The target is a bacterial DUF3786 domain-containing protein.

Target sequence: MLGACDVPLTGALITFRELPSGEFYYEPFLKRAQVPLVKTFGLNYELFHAAGEKLGGKGAAMGDVSMSFWPFPKIPVTLLLWREDEEFPPDGNILFDASIKDILPVEDIAFLAGTVVYKLMAFSGV

Starting nanobody, numbered sequentially along the chain: QVQLQESGGGLVQPGGSLRLSCSASGSDSDFNAMGWYRQALGKQRELVANITTAGITKYIDSVKGRFTISRDNAKNMVYLQMNSLKPEDTAVYFCNAKLRHWWRPGSYESYWGQGTQVTVSS

Predicted structure:
């Protein structure tokens, strides 16, 4: 993590699979982070927002409902959800600033995303 | 360019089983949802089942308990296990994949396969 404070944000958001070696760690990322996010909050957006505010998150204008978090000062993590419709159940994703590839190895990024989601679940009382 | 390829259709007797498969090629894109629709002769295409990357599913009532949808996210594959097949399940079954855009609500791109015939007859 040396030099993390010196890596500038790009402003370009990417998914986990877009990371170098993201494909190899995609299933752990889904299990640790994306699946729990959607299963816990996908039908309860008020709970998502309330827990996110307790964790110090900020609303974002992405998907149907979204919030950004700063587990480290220069490492934002954005969680988003899409509402169900008549054909599809609810869904979600997790976005990172593209600078993250220069700060953390992909396995640690998956762990970090899971930590943010786990803390949200703890603040929601689930 | 995304291409979807179905397989596993065929002729089966009532009460029988089939397993449909669909592969997405031409992209390693994160499809938010994949699923199956069907169209019987002279009828409109209808949803059968959909599944998200998180494994959350939606089925029409007429197939609940008989059909099971599953997916392999890493391979962009979706499967439909069809058990206890009935003549009314006879249709062309289409694979569908959807990409949702994180920068705007409610929108997605939809991709369709060519279809595979399922016929349930004595």
């Amino acid at each position: 993590m040396l030099g993390a404070c010196d890596v500038p944000l790009t402003g370009a958001l990417i998914t986990f699979r877009e990371l170098p070696s993201g494909e190899f760690y995609y299933e752990p990322f889904l299990k640790r982070a994306q699946v729990p996010l959607v299963k816990t909050f996908g039908l309860n957006y008020e709970l998502f927002h309330a827990a996110g505010e307790k964790l110090g998150g900020k609303g974002a204008a992405m998907g149907d409902v979204s919030m950004s978090f700063w587990p480290f000062p220069k490492i934002p993590v954005t969680l988003l959800l899409w509402r169900e419709d008549e054909e599809f159940p609810p869904d979600g994703n997790i976005l990172f600033d593209a600078s993250i590839k220069d700060i953390l190895p992909v396995e640690d990024i998956a762990f970090l995303a899971g930590t943010v989601v786990y803390k949200l679940m703890a603040f929601s009382g689930v | 360019q995304v291409q979807l390829q179905e397989s596993g259709g065929g002729l089966v007797q009532p009460g029988g089983s089939l397993r449909l498969s669909c592969s997405a090629s031409g992209s390693d894109s994160d499809f938010n949802a994949m699923g199956w629709y069907r169209q019987a002769l002279g009828k409109q295409r209808e949803l059968v089942a959909n599944i998200t990357t998180a494994g959350i599913t939606k089925y029409i009532d007429s197939v609940k308990g008989r059909f099971t949808i599953s997916r392999d996210n890493a391979k962009n594959m979706v499967y439909l296990q069809m058990n206890s097949l009935k003549p009314e399940d006879t249709a062309v079954y289409f694979c569908n994949a959807k990409l949702r855009h994180w920068w705007r609500p409610g929108s997605y791109e939809s991709y369709w396969g060519q279809g595979t015939q399922v016929t349930v007859s004595s």

All structures and binding effects here are computed, and only experiments could confirm them.

Let's start with T52→L in the binder's CDR2. It is predicted to hurt binding. The threonine rests against target P89 and D91, and with leucine the complex cannot be placed with confidence. The longer side chain may not fit here, and the starting sequence remains the working design.

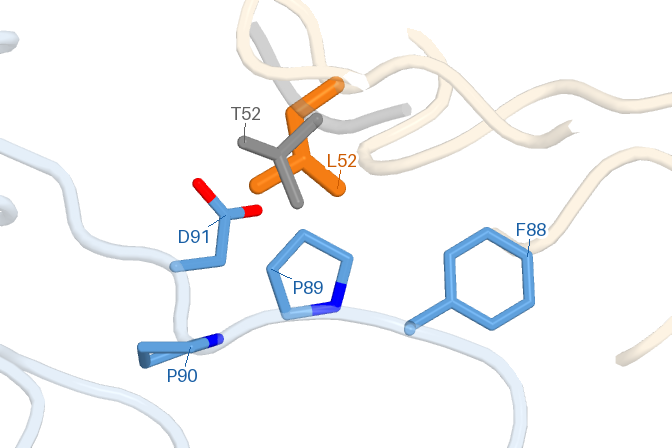
T52→L near target F88, P89, P90 and D91, with the old side chain gray, the new one orange and target residues blue. Here and below, any dashes link polar atoms that lie close in one sampled model; the discussion ignores those that don't recur across predictions.

The next variant is Y108→F in CDR3. Verdict: neutral for predicted binding. The tyrosine only grazes target D85, and phenylalanine makes no lasting contact, so the hydroxyl appears to contribute little. The swap is not kept.

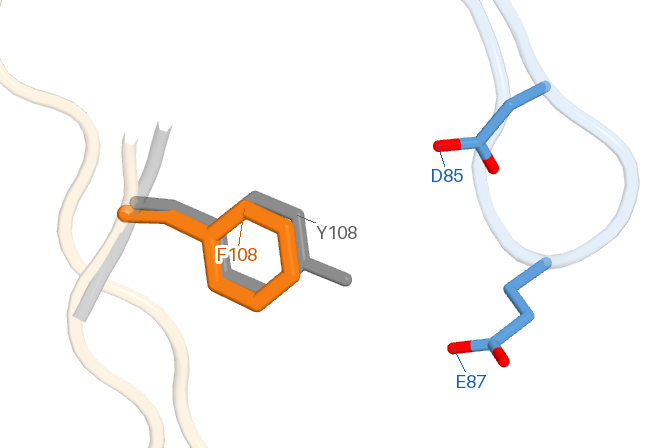
Y108→F beside target D85 and E87.

With I56→M in CDR2, the binder is expected to bind more readily. Isoleucine lies against target V38 and P89. Methionine keeps both and also reaches K39 and P90, plausibly because its flexible chain follows this largely nonpolar surface better. Elsewhere, binder W102 gains target L80, while binder G106 loses its backbone hydrogen bond to target D64. This variant becomes the working design.

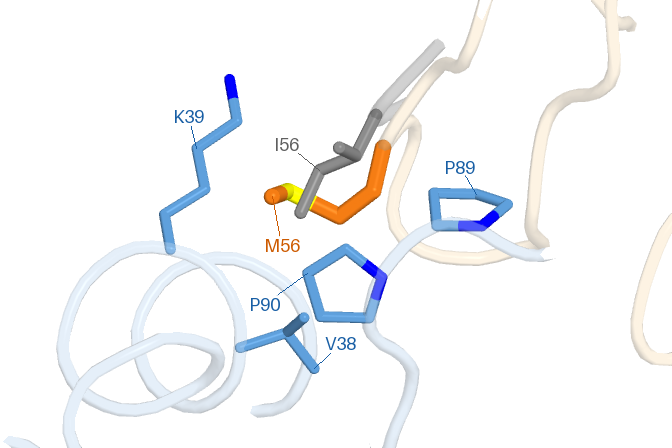
I56→M among target V38, K39, P89 and P90.

Consider A33→S/K58→Y, in CDR1 and CDR2. The pair badly hurts predicted binding and is dropped. Serine touches target F88 just as alanine does. The lysine, however, forms a salt bridge with target E84, hydrogen-bonds to the D85 backbone and lies along E86 through P89, and tyrosine holds none of these contacts. Losing a positive charge beside this acidic loop is the likelier cause, though neither swap is tried alone.

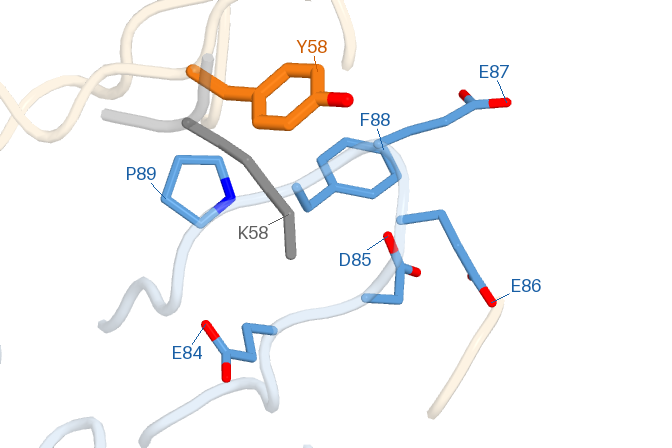
K58→Y along the target loop from E84 to P89.

The next change is T52→V. Verdict: stabilizing in the model, and carried forward. Valine has threonine's branched shape, with a methyl replacing the hydroxyl, and it sits against the same target P89 and D91. Binder N50 gains target F88, although binder T53 loses its hydrogen bond to target Q34 and binder R100 leaves F88. Given the leucine result, position 52 seems to favor nonpolar character without extra length.

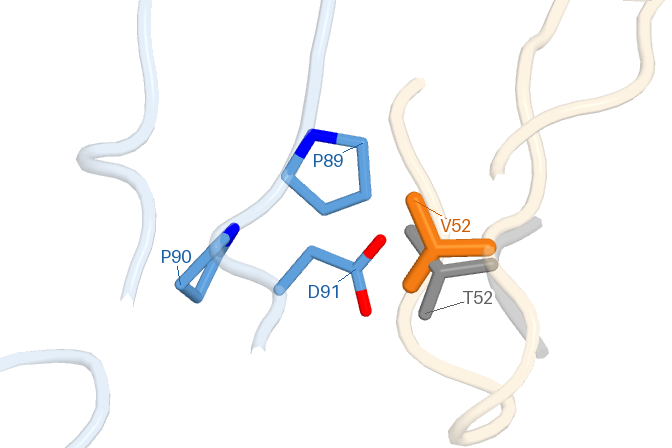
T52→V against target P89, P90 and D91.

With T53→K/R100→F, in CDR2 and CDR3, the binder is predicted to bind more readily. T53 rests on target L30, whereas lysine only brushes L30 and nearby residues such as Y26, Q34 and D91. Phenylalanine keeps the arginine's contact with target W82 and adds F88, a natural setting for an aromatic ring. In CDR1, binder D30 gains packing and a hydrogen bond with target Y26, and binder N32 bonds to target D91. Both swaps join the working design, and the credit cannot be divided between them.

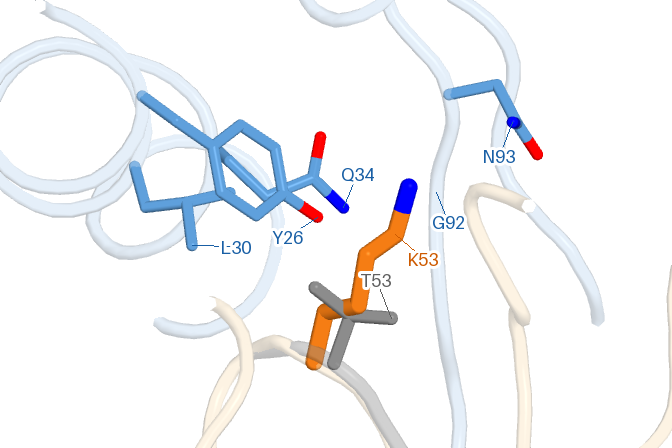
T53→K near target Y26, L30, Q34, G92 and N93.

Now take M56→L. It helps predicted binding and is kept. Methionine at this stage touches target V38, P89 and P90, while leucine touches only the prolines, so the contacts do not explain the gain. A less flexible side chain may simply cost less to hold in place.

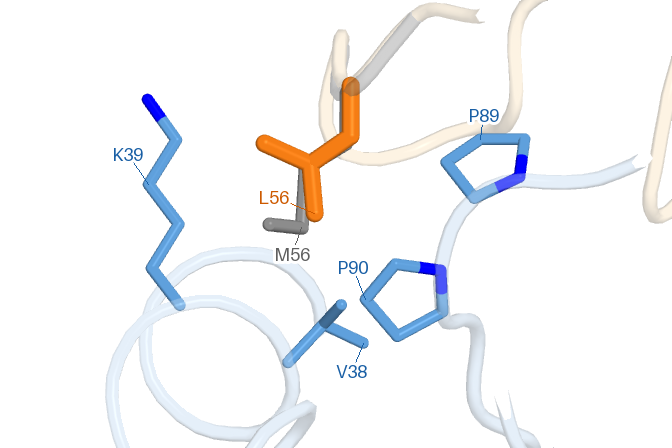
M56→L beside target V38, K39, P89 and P90.

The next variant is A54→T in CDR2. Verdict: strongly destabilizing by prediction, and not kept. Alanine nestles against V35 and V38 on a target helix, while threonine touches Q34 and V35 instead. Binder K53 loses target Q34, binder K58 loses target P89, and binder S29 loses its backbone hydrogen bond to target R17, although binder D30 gains a salt bridge there. The added bulk and polarity probably disturb a close fit against the helix.

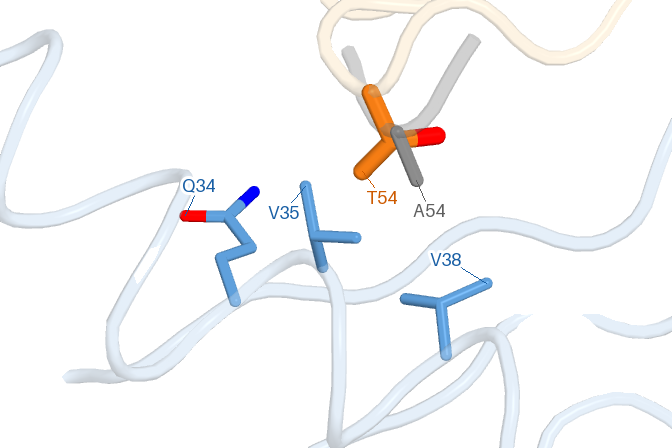
A54→T against target Q34, V35 and V38.

With D28→E/D30→P in CDR1, the binder is expected to bind much less readily. D28 sits near the like-charged target E23, which glutamate only skims. D30 packs against target R17 and Y26 and hydrogen-bonds to Y26, but proline retains only the Y26 packing. Binder S29 also loses its bond to R17, and binder N32 its bonds to target D91 and N93. Proline may distort the loop, though this pair cannot isolate that effect. Neither swap is kept.

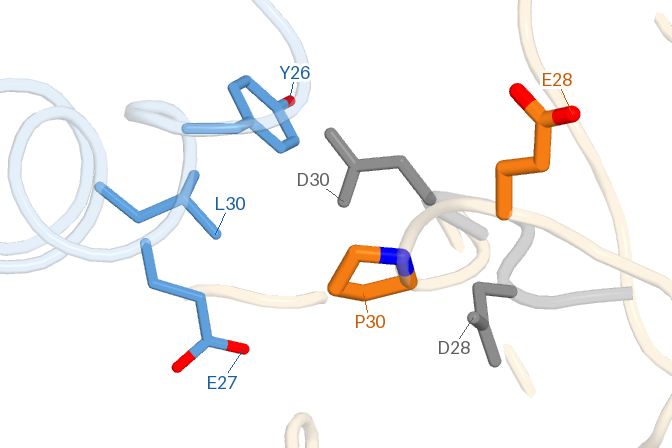
D28→E/D30→P near target Y26, E27 and L30, with the old binder overlaid on the new pose.

Let's turn to V52→R. It severely hurts predicted binding and is discarded. Valine fits against target P89 and D91, while arginine leaves no reliable model of the complex. Pairing with D91 might seem attractive, but as with leucine, the site probably lacks room for a longer side chain.

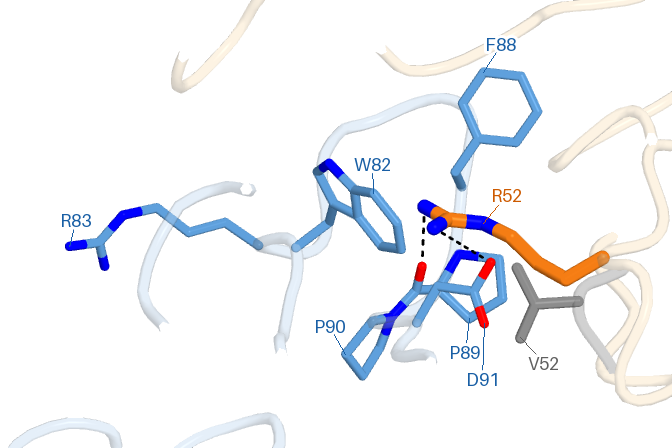
V52→R near target W82, R83 and F88 through D91.

The next change is N50→L in CDR2. Verdict: strongly destabilizing in the model, so asparagine stays. Its amide hydrogen-bonds to the backbone of target E87, and it also touches F88. Leucine contacts both residues but cannot make the bond, which likely leaves a backbone polar group without a partner. Binder A33 also loses F88, and binder K53 loses target Q34.

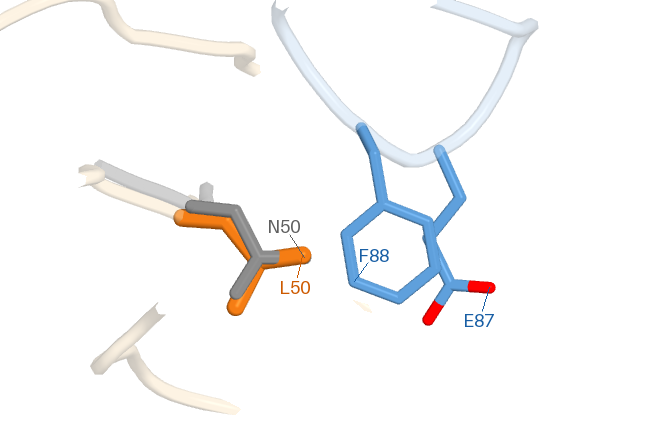
N50→L beside target E87 and F88.

With D30→G alone, the binder is predicted to bind far less readily. Glycine gives up the aspartate's packing and hydrogen bond with target Y26 and hardly reaches R17. Binder N32 again loses its bonds to target D91 and N93, which suggests that D30 helps position CDR1 as well as making contacts of its own. The working design is unchanged.

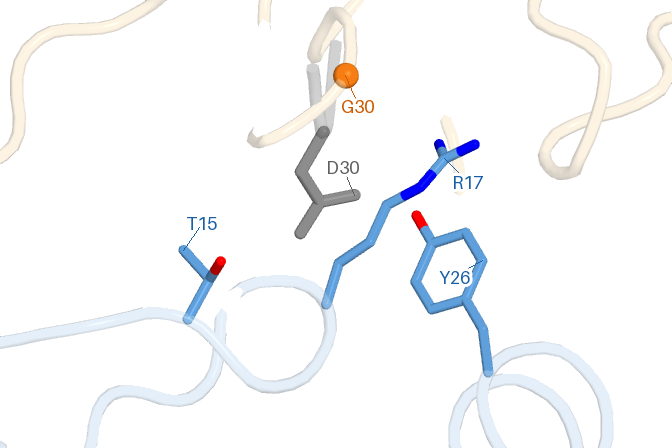
D30→G near target T15, R17 and Y26.

Consider D30→H/F100→L. The pair sharply hurts predicted binding and is dropped. Histidine touches target Y26 but lacks the aspartate's hydrogen bond and its contact with R17. Leucine makes no lasting contact where phenylalanine meets target W82 and F88. The pose shifts, and binder S29 and N32 lose their hydrogen bonds to the target. Either swap could be responsible, or both.

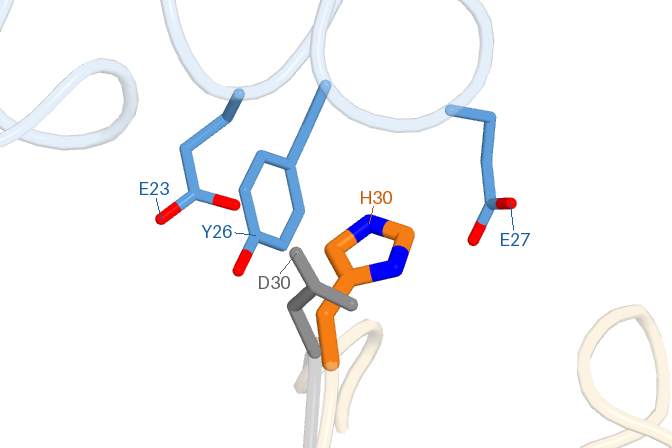
D30→H near target E23, Y26 and E27, with the old binder overlaid on the new pose.

The next variant is F100→D. Verdict: strongly destabilizing by prediction, and not kept. Aspartate leaves target W82 and F88 and only brushes Y26 and N93. Binder D30 and K53 gain polar contacts, but binder N32 loses its bond to target N93, and binder Y37 its bond to target E87. A small, negative side chain is probably a poor partner for aromatic rings beside an acidic loop.

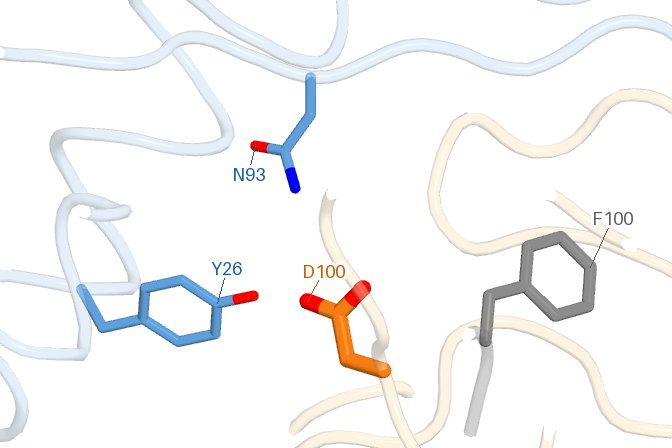
F100→D near target Y26 and N93, with the old binder overlaid on the new pose.

With N32→M in CDR1, the binder is expected to bind much less readily. Asparagine hydrogen-bonds to target D91 and N93. Methionine spreads over W82, D91, G92 and N93 but makes neither bond, while binder S29 loses its bond to target R17 and binder D30 its packing on target Y26. Broader contact apparently cannot replace well-placed polar groups here, and the swap is not kept.

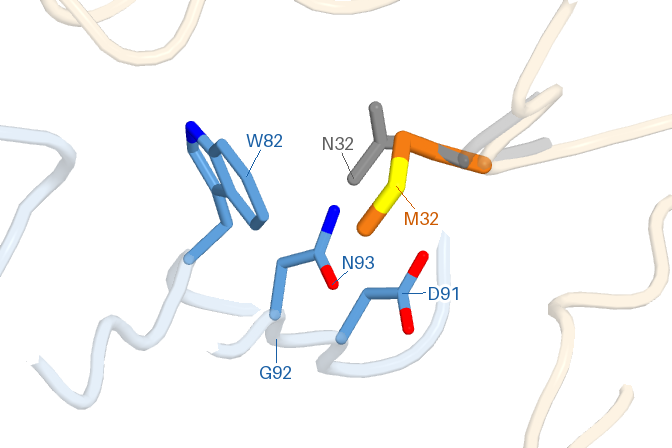
N32→M among target W82, D91, G92 and N93.

The best design overall carries T52→V/T53→K/I56→L/R100→F. It is predicted to bind far better than the starting nanobody, with a confidently modelled interface.

Final sequence: QVQLQESGGGLVQPGGSLRLSCSASGSDSDFNAMGWYRQALGKQRELVANIVKAGLTKYIDSVKGRFTISRDNAKNMVYLQMNSLKPEDTAVYFCNAKLFHWWRPGSYESYWGQGTQVTVSS

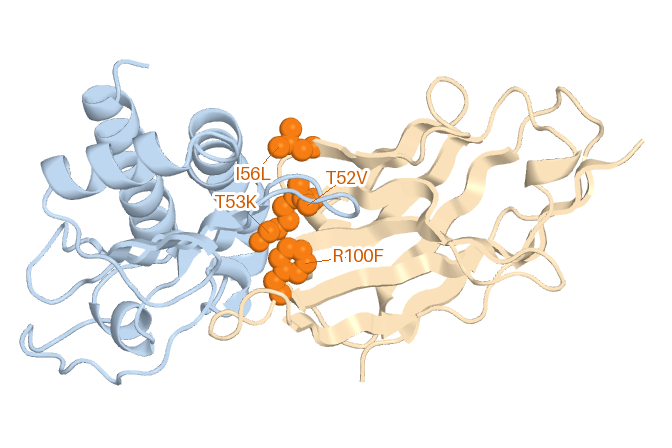
The final complex, with the target pale blue, the binder pale orange and side chains that differ from the start as orange spheres.

The predictions favor a binder that meets the target's E84–P90 loop with both polar and nonpolar groups. Binder K58 supplies a positive charge for target E84, while binder N50 and Y37 hydrogen-bond to target E87. A compact valine at 52 and a leucine at 56 cover the loop's prolines, and a small alanine at 54 fits against the neighboring helix.

In CDR1, the predictions favor D30 against target R17 and Y26, and N32 bonded to target D91 and N93. In CDR3, they favor phenylalanine at 100 against target W82 and F88, though its gain comes paired with K53. Binder W102 and W103 cover a nonpolar patch around target L13 and M62, but neither is varied. The changes to avoid are longer side chains at 52, added bulk at 54, a negative charge at 100, nonpolar replacements for N32 or N50, and giving up D30 or, probably, K58.